Reshaping a nanobody against an ArsR family regulator

A methionine on one of the target's helices sits at the centre of this binding site, with glutamines, valines and arginines around it. The target is an ArsR family transcriptional regulator from Alphaproteobacteria, possibly a single domain of it, and the binder is a 118-residue nanobody. Every structure and outcome described here is a computational prediction, and none is a measurement.

Target sequence: MNVREMIPASGKAADLLRSLSHPQRLLVLCALGKDERSVAELRELLGIDQVPMSQQLMRLRADGLVESRRDGTTAYYRITRPEVLTVVEALHSAFCR

Starting nanobody: QVQLVESGGGLVQAGGSLRLSCAASGSISSIIVMGWYRQAPGKQRDFLAVIQINGNTDYADSVKGRFTISRDNAKNTAYLQMNSLKVEDTAVYYCAAMDAAGGNELYWGQGTQVTVSS

Co-folded model of the target and the binder:
């Protein structure tokens, strides 16, 4: 591994890890995966109430890990950055089988 | 459909204080979460603080103890009291809010400049 390549990227990588350092945010990202889901679907899948879900979605969107689109009165969320998927998949592999 | 307007930014000397306000207006159902972020030139937008409709708060470690978020639910307004300001706190400060209507749409303000001089 070339440490010199990591020096300019280390800040962005650390910011990503800070964004992921909450159990509910990790669960949201796992539930999304490569799919698109509404807030209602995420709440039903994860058993997370509206206020804490909204706080985590605000953080994820503000940090640029997910984006939303509106269809009528419904907002749908999806992961937009491939490196987020890579990290989430690695965590799933490490802890869930 | 919801507009957020920040105010209270400006120039302040290191060690000083500022209080930012963020007022929500428009077609509001219920602003269930409000928060503050900042972005310095050339850097990513950083989380600072968040407050839920029930008053529960959370802070980034970098500002804990110096910054205090509060809200007035009747006015749909959040505040950020910033004490012991440092030159590295220089940034554009953005308010964010989620409204309960429609599936929790996220709104951003236009930002207010805070400049801390030594």
């Amino acid at each position: 591994m070339n440490v010199r390549e990591m020096i300019p990227a280390s800040g962005k990588a650390a910011d990503l890890l800070r964004s992921l350092s909450h159990p509910q945010r990790l669960l949201v990202l796992c539930a999304l995966g490569k799919d698109e889901r509404s807030v209602a679907e995420l709440r039903e899948l994860l058993g997370i109430d509206q206020v804490p879900m909204s706080q985590q979605l605000m953080r994820l969107r503000a940090d640029g890990l997910v984006e939303s689109r509106r269809d009528g009165t419904t907002a749908y969320y999806r992961i937009t950055r491939p490196e987020v998927l890579t990290v989430v998949e690695a965590l799933h592999s490490a802890f869930c089988r | 459909q919801v507009q957020l307007v920040e105010s209270g930014g400006g120039l302040v000397q290191a060690g000083g204080s500022l209080r930012l306000s963020c007022a929500a207006s428009g077609s509001i159902s219920s602003i269930i979460v409000m928060g503050w972020y900042r972005q310095a030139p050339g850097k990513q937008r950083d989380f600072l603080a968040v407050i839920q409709i029930n008053g529960n708060t959370d802070y980034a470690d970098s500002v804990k103890g110096r910054f205090t978020i509060s809200r007035d639910n009747a006015k749909n307004t959040a505040y950020l009291q910033m004490n012991s300001l440092k030159v590295e706190d220089t940034a554009v400060y953005y308010c964010a809010a989620m409204d309960a209507a429609g599936g929790n749409e996220l709104y951003w303000g236009q930002g207010t400049q805070v400049t801390v001089s030594s």

Residues are numbered sequentially along each chain, without an antibody numbering scheme. The central methionine is the target's Met58, and its helix also presents Val51, Ser54, Gln55, Arg59, Arg61 and Ala62. The nanobody covers this helix with its three CDR loops and some framework residues, while CDR3 also reaches the target's strands at Arg70 and Tyr77. Each mutant is made from the baseline, meaning the best design so far, and is compared with it. All swaps are in the binder.

1. The opening swap is G35I in CDR1, where the binder's Gly35 only grazes the target's Met58. For this mutant, predicted affinity falls below the baseline, so glycine stays. The complex cannot be modelled reliably, which leaves no new contacts to read. A branched side chain may simply not fit where there was only a hydrogen.

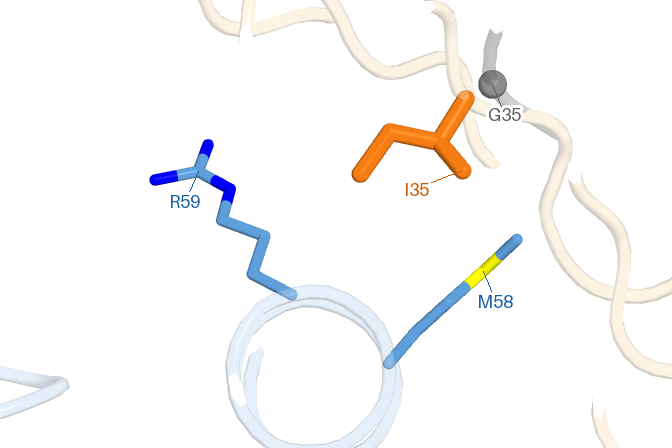
The G35I swap beside target Met58 and Arg59, with the old side chain in gray, the new one in orange and target residues in blue. The close-ups each come from a single predicted structure, whose polar contacts are dashed; the discussion ignores those that don't recur across predictions.

2. Next door, the binder's Met34 also makes only slight contact with target Met58, and M34Y replaces it with an aromatic residue. Owing to this swap, the modelled complex weakens, and the baseline stands. Again there is no dependable binding geometry. This position usually points into a nanobody's core, so tyrosine may disturb the support for CDR1.

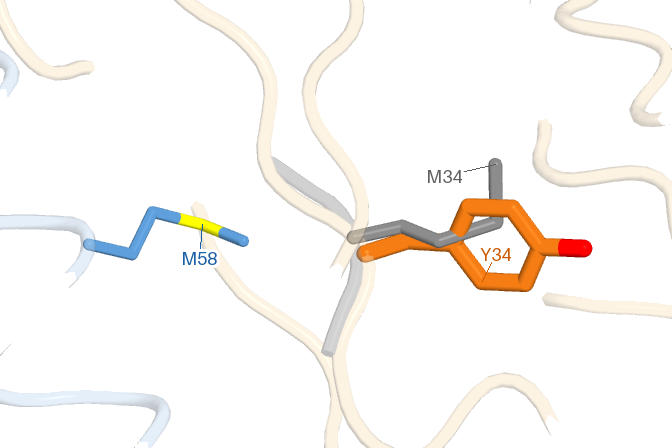
The M34Y swap, shown with target Met58.

3. N104L changes a CDR3 asparagine that rests against target Val39, hydrogen-bonds to Gln50 and makes a backbone hydrogen bond with Tyr77. The model estimates that the swap boosts binding greatly, and the mutant becomes the baseline. Leu104 lies against the target's Val39 and Ser54, and neither hydrogen bond is seen. The likely lesson is that this spot prefers a hydrocarbon: burying an amide means stripping off its water, a cost that hydrogen bonds do not always repay.

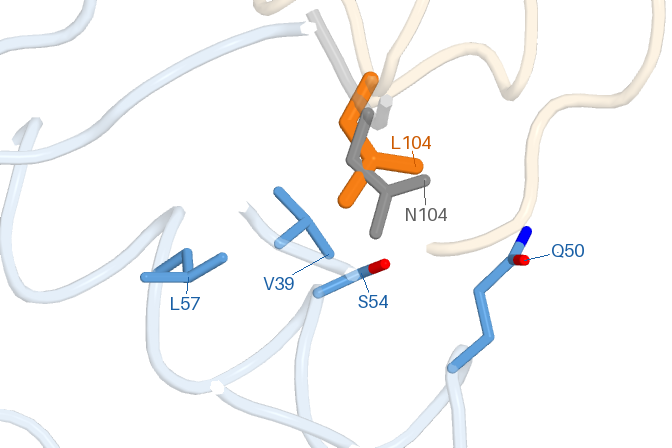
The N104L swap among target Val39, Gln50, Ser54 and Leu57.

4. Consider N54D, which puts a negative charge on a CDR2 residue that has no consistent contact with the target. Relative to the baseline, predicted affinity is lowered, and Asn54 is kept. The aspartate makes no lasting contact either, although the binder's Leu104 now touches target Gln50. These contacts do not explain the loss.

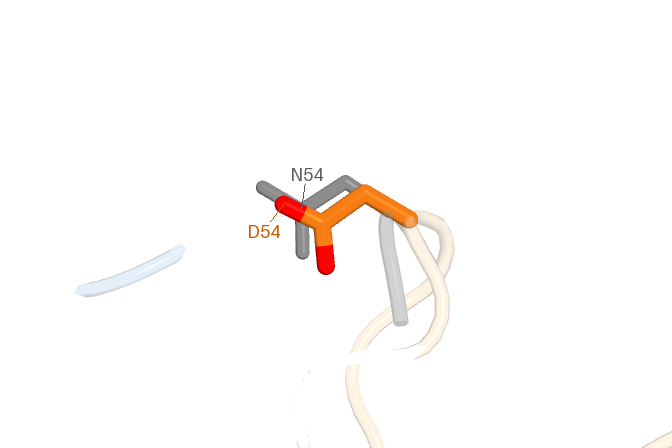
The N54D swap, with no target residue near enough to be drawn.

5. This mutant combines D58N in CDR2 with G102E in CDR3. The binder's Asp58 brushes target Gln55, and Gly102 makes a backbone hydrogen bond with target Arg70. The computed binding call for the pair is a large loss, and neither swap is kept. No reliable arrangement of the complex emerges. Removing one negative charge could be responsible, as could adding another in place of a flexible glycine, but this mutant cannot separate the two.

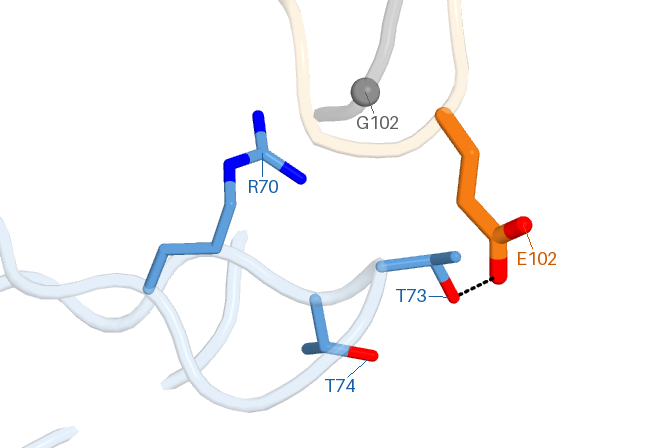
The G102E swap near target Arg70, Thr73 and Thr74.

6. D58Q alone replaces that same binder aspartate, at the edge of target Gln55, with a longer, neutral side chain. Predicted affinity drops far below the baseline, and Asp58 stays. The new contacts look harmless or even helpful: the glutamine hydrogen-bonds to target Gln55, Leu104 touches target Gln50, and the binder's Asp46 no longer sits close to the like-charged Asp15 of the target. They do not account for the result. Both mutants that neutralize the binder's Asp58 fare badly, so its charge may matter near this arginine-rich surface.

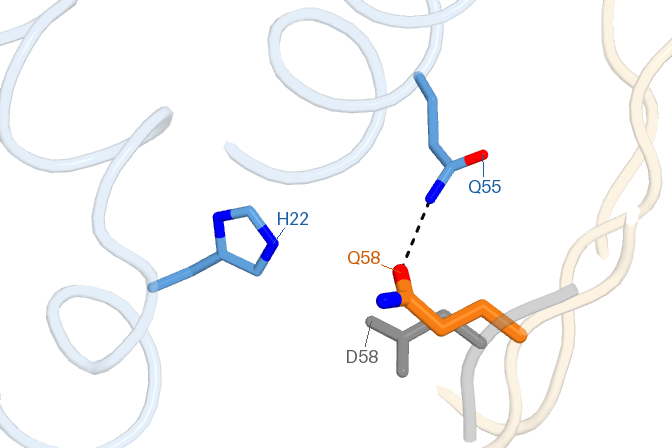
The D58Q swap, shown with target His22 and Gln55.

7. Q52D alters a CDR2 glutamine that leans on target Val51 and hydrogen-bonds to target Gln55. With this swap the modelled complex strengthens, giving a new baseline. Asp52 keeps both interactions. Elsewhere, the binder's Ile32 gains contact with target Val51, and Leu104 makes the backbone hydrogen bond with target Tyr77 that the original asparagine had. A shorter side chain that still accepts a hydrogen bond plausibly lets the nanobody settle closer, and its charge may help too.

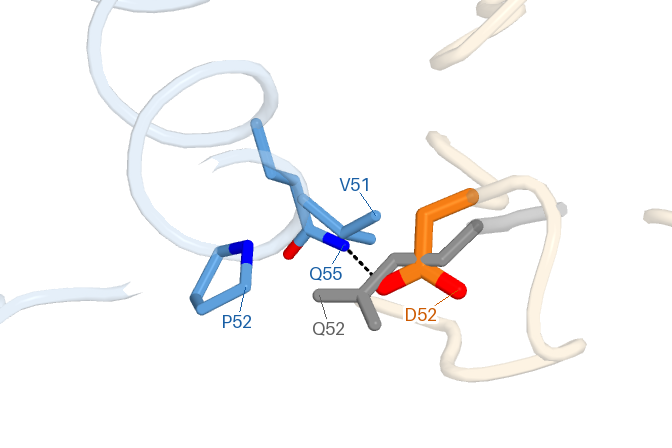
The Q52D swap beside target Val51, Pro52 and Gln55.

8. G102T and L106T place threonines at two CDR3 positions. Gly102 skims the target's Arg70, Thr73 and Ala75, while Leu106 sits firmly against its Met58, Arg61 and Ala62. The model estimates that the pair sharply diminishes binding, so the baseline is unchanged. Thr102 rests on target Arg70 and the binder's Ala96 moves against target Met58, but Thr106 makes only faint contact with the target's Met58, Arg61 and Tyr77. The binder's Ile53 also loses its hold on target Val51. Lost nonpolar packing at position 106 is a reasonable suspect, though neither swap is tested alone.

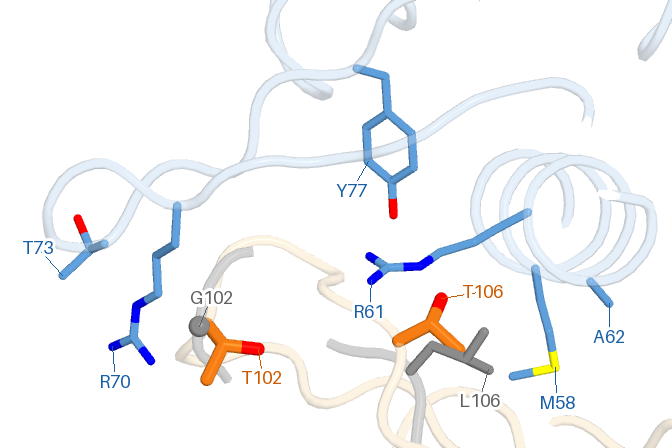
The L106T and G102T swaps with target Met58, Arg61, Ala62, Arg70, Thr73 and Tyr77.

9. Consider I53T, at a CDR2 isoleucine that lies against target Val51. Predicted affinity is neither clearly raised nor lowered, and the baseline keeps Ile53. Threonine scarcely reaches that valine, and the backbone hydrogen bond between binder Leu104 and target Tyr77 disappears. Neither interaction seems to contribute much here.

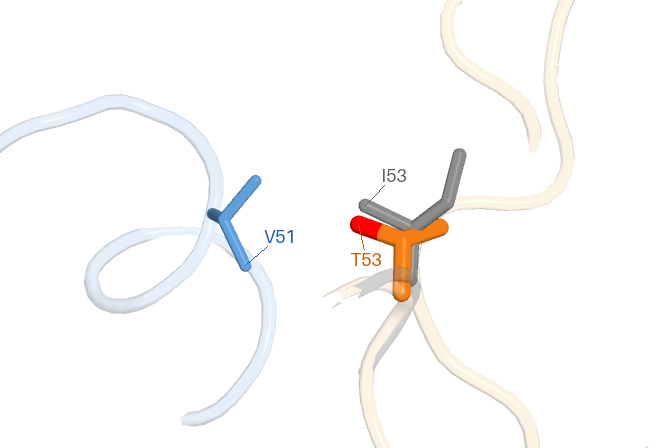
The I53T swap next to target Val51.

10. G35P and L106K change two binder residues near target Met58: the glycine that grazes it, and the leucine that covers it along with Arg61 and Ala62. The computed call is a large loss, and both swaps are dropped. The model finds no trustworthy way to seat this mutant. Proline could disrupt the strand through position 35, and lysine brings charge to a nonpolar contact, so either might be to blame.

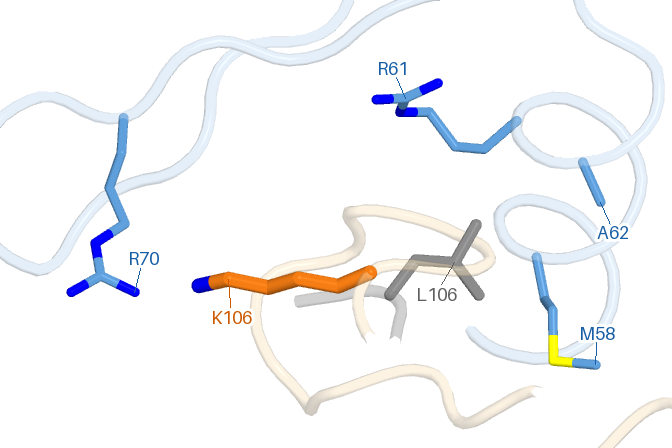
The L106K swap, overlaid on the earlier design's pose, with target Met58, Arg61, Ala62 and Arg70.

11. This mutant pairs I32L in CDR1 with E105N in CDR3. Ile32 touches the target's Val51 and Ser54, and Glu105 forms a salt bridge with its Arg70. Predicted affinity rises above the baseline, and both swaps are carried forward. Leu32 lies against target Gln50 and Ser54, Asn105 hydrogen-bonds to target Arg70, and the binder's Gly102 gains a backbone hydrogen bond with that arginine. The salt bridge appears dispensable, perhaps because charges at a protein surface are already well satisfied by water.

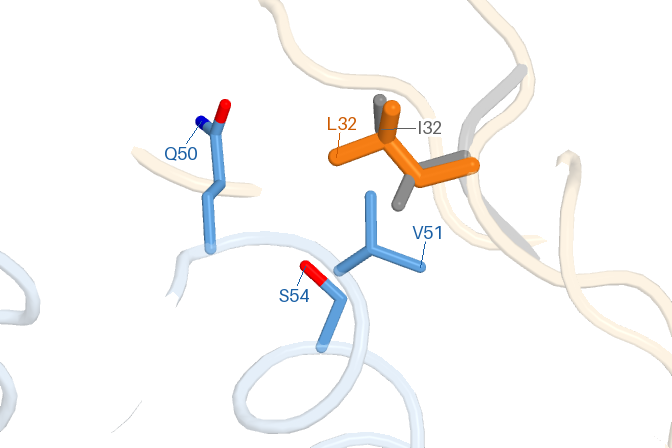
The I32L swap beside target Gln50, Val51 and Ser54.

12. L32I reverses one of those swaps, removing the leucine that contacts target Gln50 and Ser54. The modelled complex stays about as strong as before, and Leu32 remains in the baseline. Isoleucine touches the same residues and target Val51 as well. Since the two isomers seem interchangeable, the preceding gain probably comes mostly from E105N.

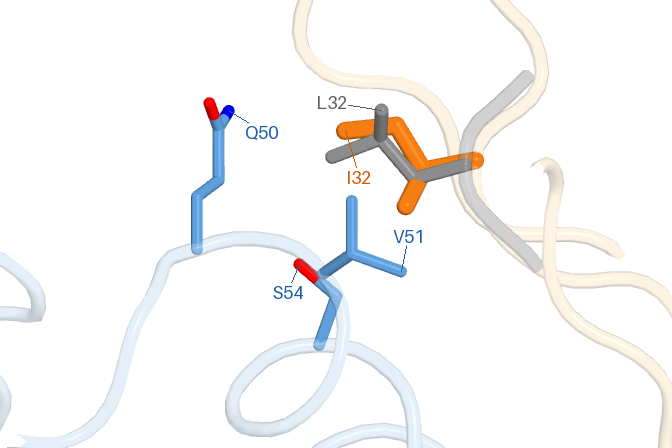
The L32I swap, shown with target Gln50, Val51 and Ser54.

13. A96V and N105I put branched hydrocarbons at two CDR3 positions. Ala96 only just reaches target Met58, and Asn105 hydrogen-bonds to target Arg70. The model estimates that together they boost binding, and this mutant becomes the baseline. Val96 now presses on target Met58, while Ile105 lies against target Arg70 and Ala75. The binder also gains contacts from Val50 to Met58 and from Leu106 to Ala62, plus a backbone hydrogen bond between its Asn56 and target Gln55. Valine may fill a gap beside the methionine, and isoleucine may exploit the arginine's hydrocarbon stem, but their shares of the gain are unknown.

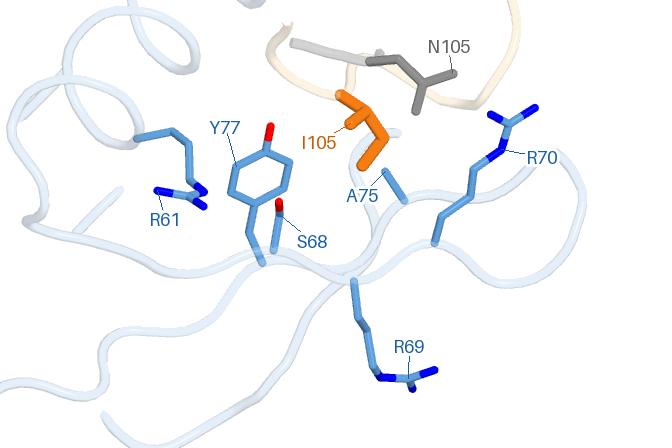
The N105I swap among target Arg61, Ser68, Arg69, Arg70, Ala75 and Tyr77.

14. Consider L106K by itself, replacing the leucine that spans the target's Met58, Arg61 and Ala62. Relative to the baseline, predicted affinity is greatly lowered, so Leu106 stays. No credible bound arrangement is found. Lysine would probably bury a positive charge beside target Arg61 while giving up leucine's close fit. This swap is enough to do the damage without the proline of mutant 10, and a need for nonpolar bulk here would also fit the threonine in mutant 8.

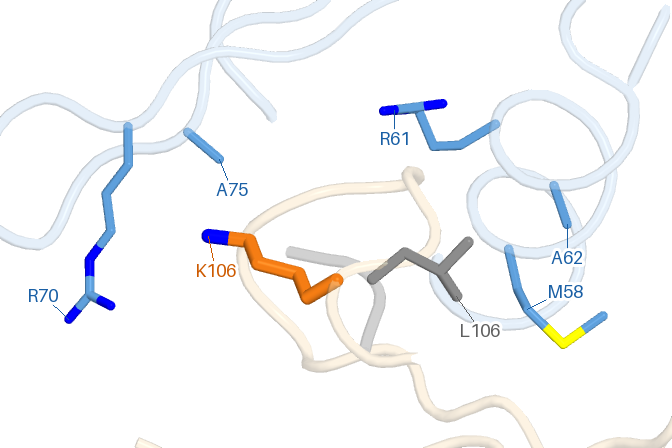
The L106K swap, overlaid on the earlier design's pose, with target Met58, Arg61, Ala62, Arg70 and Ala75.

15. G102S adds a small polar side chain where the binder's glycine lightly meets the target's Arg70, Thr73, Thr74 and Ala75. The computed call is essentially no change, and glycine is retained. Serine makes similarly faint contact with target Arg70, Thr73 and Ala75. There seems to be room for a small residue, though nothing to gain from this one.

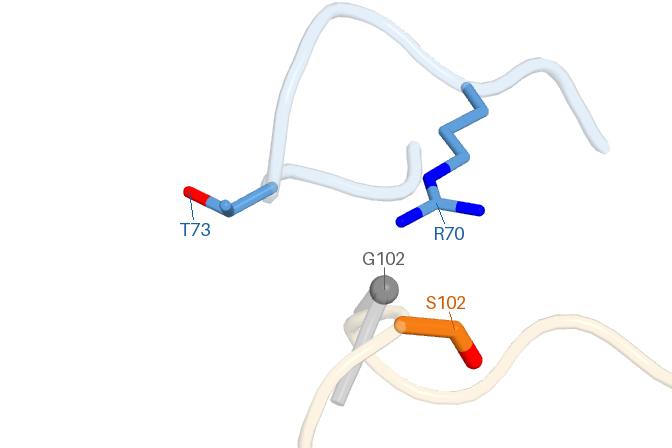
The G102S swap near target Arg70 and Thr73.

16. Y107V shrinks a CDR3 tyrosine that makes glancing contact with target Arg70. Predicted affinity roughly matches the baseline, which keeps Tyr107. Valine has no consistent contact with the target, suggesting that the ring adds little to the interface.

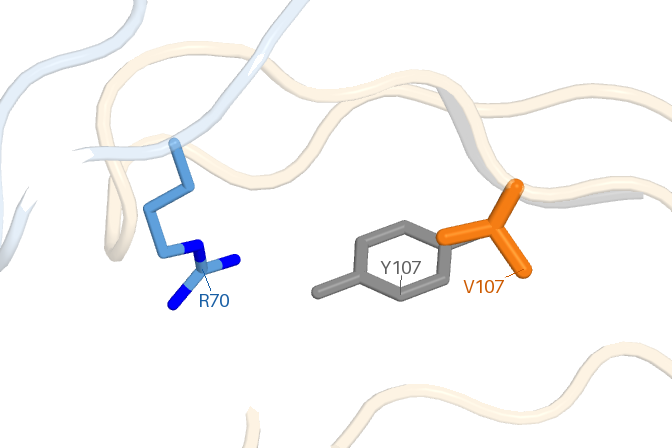
The Y107V swap, shown with target Arg70.

The best design overall is mutant 13, which differs from the start by I32L, Q52D, A96V, N104L and E105I. It is predicted to bind far better than the starting nanobody, and its interface is modelled with confidence.

Final nanobody: QVQLVESGGGLVQAGGSLRLSCAASGSISSILVMGWYRQAPGKQRDFLAVIDINGNTDYADSVKGRFTISRDNAKNTAYLQMNSLKVEDTAVYYCVAMDAAGGLILYWGQGTQVTVSS

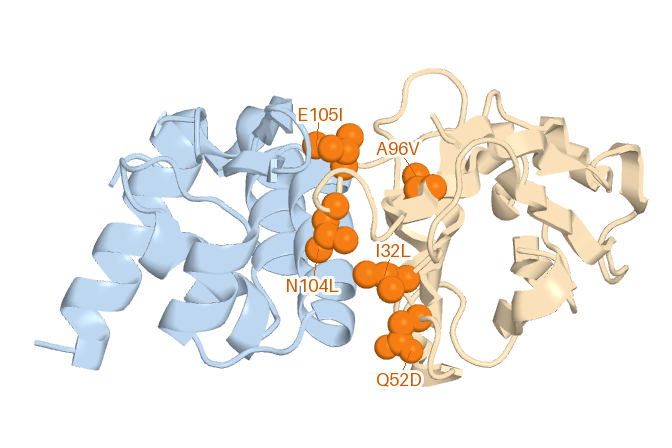
The whole final complex, with the target in pale blue, the binder in pale orange and the side chains that differ from the start as orange spheres.

The predictions favor a close, nonpolar cover over the target's Met58, supplied by the binder's Val33, Phe47, Val50, Val96, Met98 and Leu106. Framework residues Tyr37 and Trp108 extend it over target Ala62, with Tyr37 hydrogen-bonding to target Asp63. Among the positions tested, leucine matters most clearly at 104, against target Val39 and Ser54, and at 106, against target Met58, Arg61 and Ala62. Beside target Arg70, position 105 needs no salt bridge, and the best design has isoleucine there. In CDR2, the predictions favor aspartate at 52 to hydrogen-bond with target Gln55, and keeping the aspartate at 58.

Binder positions 32, 53, 102 and 107 tolerate the single swaps tried, with no clear predicted benefit. The swaps to avoid are lysine at 106, extra bulk at 34 or 35, a neutral amide at 58 and aspartate at 54. Threonine at 106, proline at 35 and glutamate or threonine at 102 are also suspect, though they appear only alongside other swaps.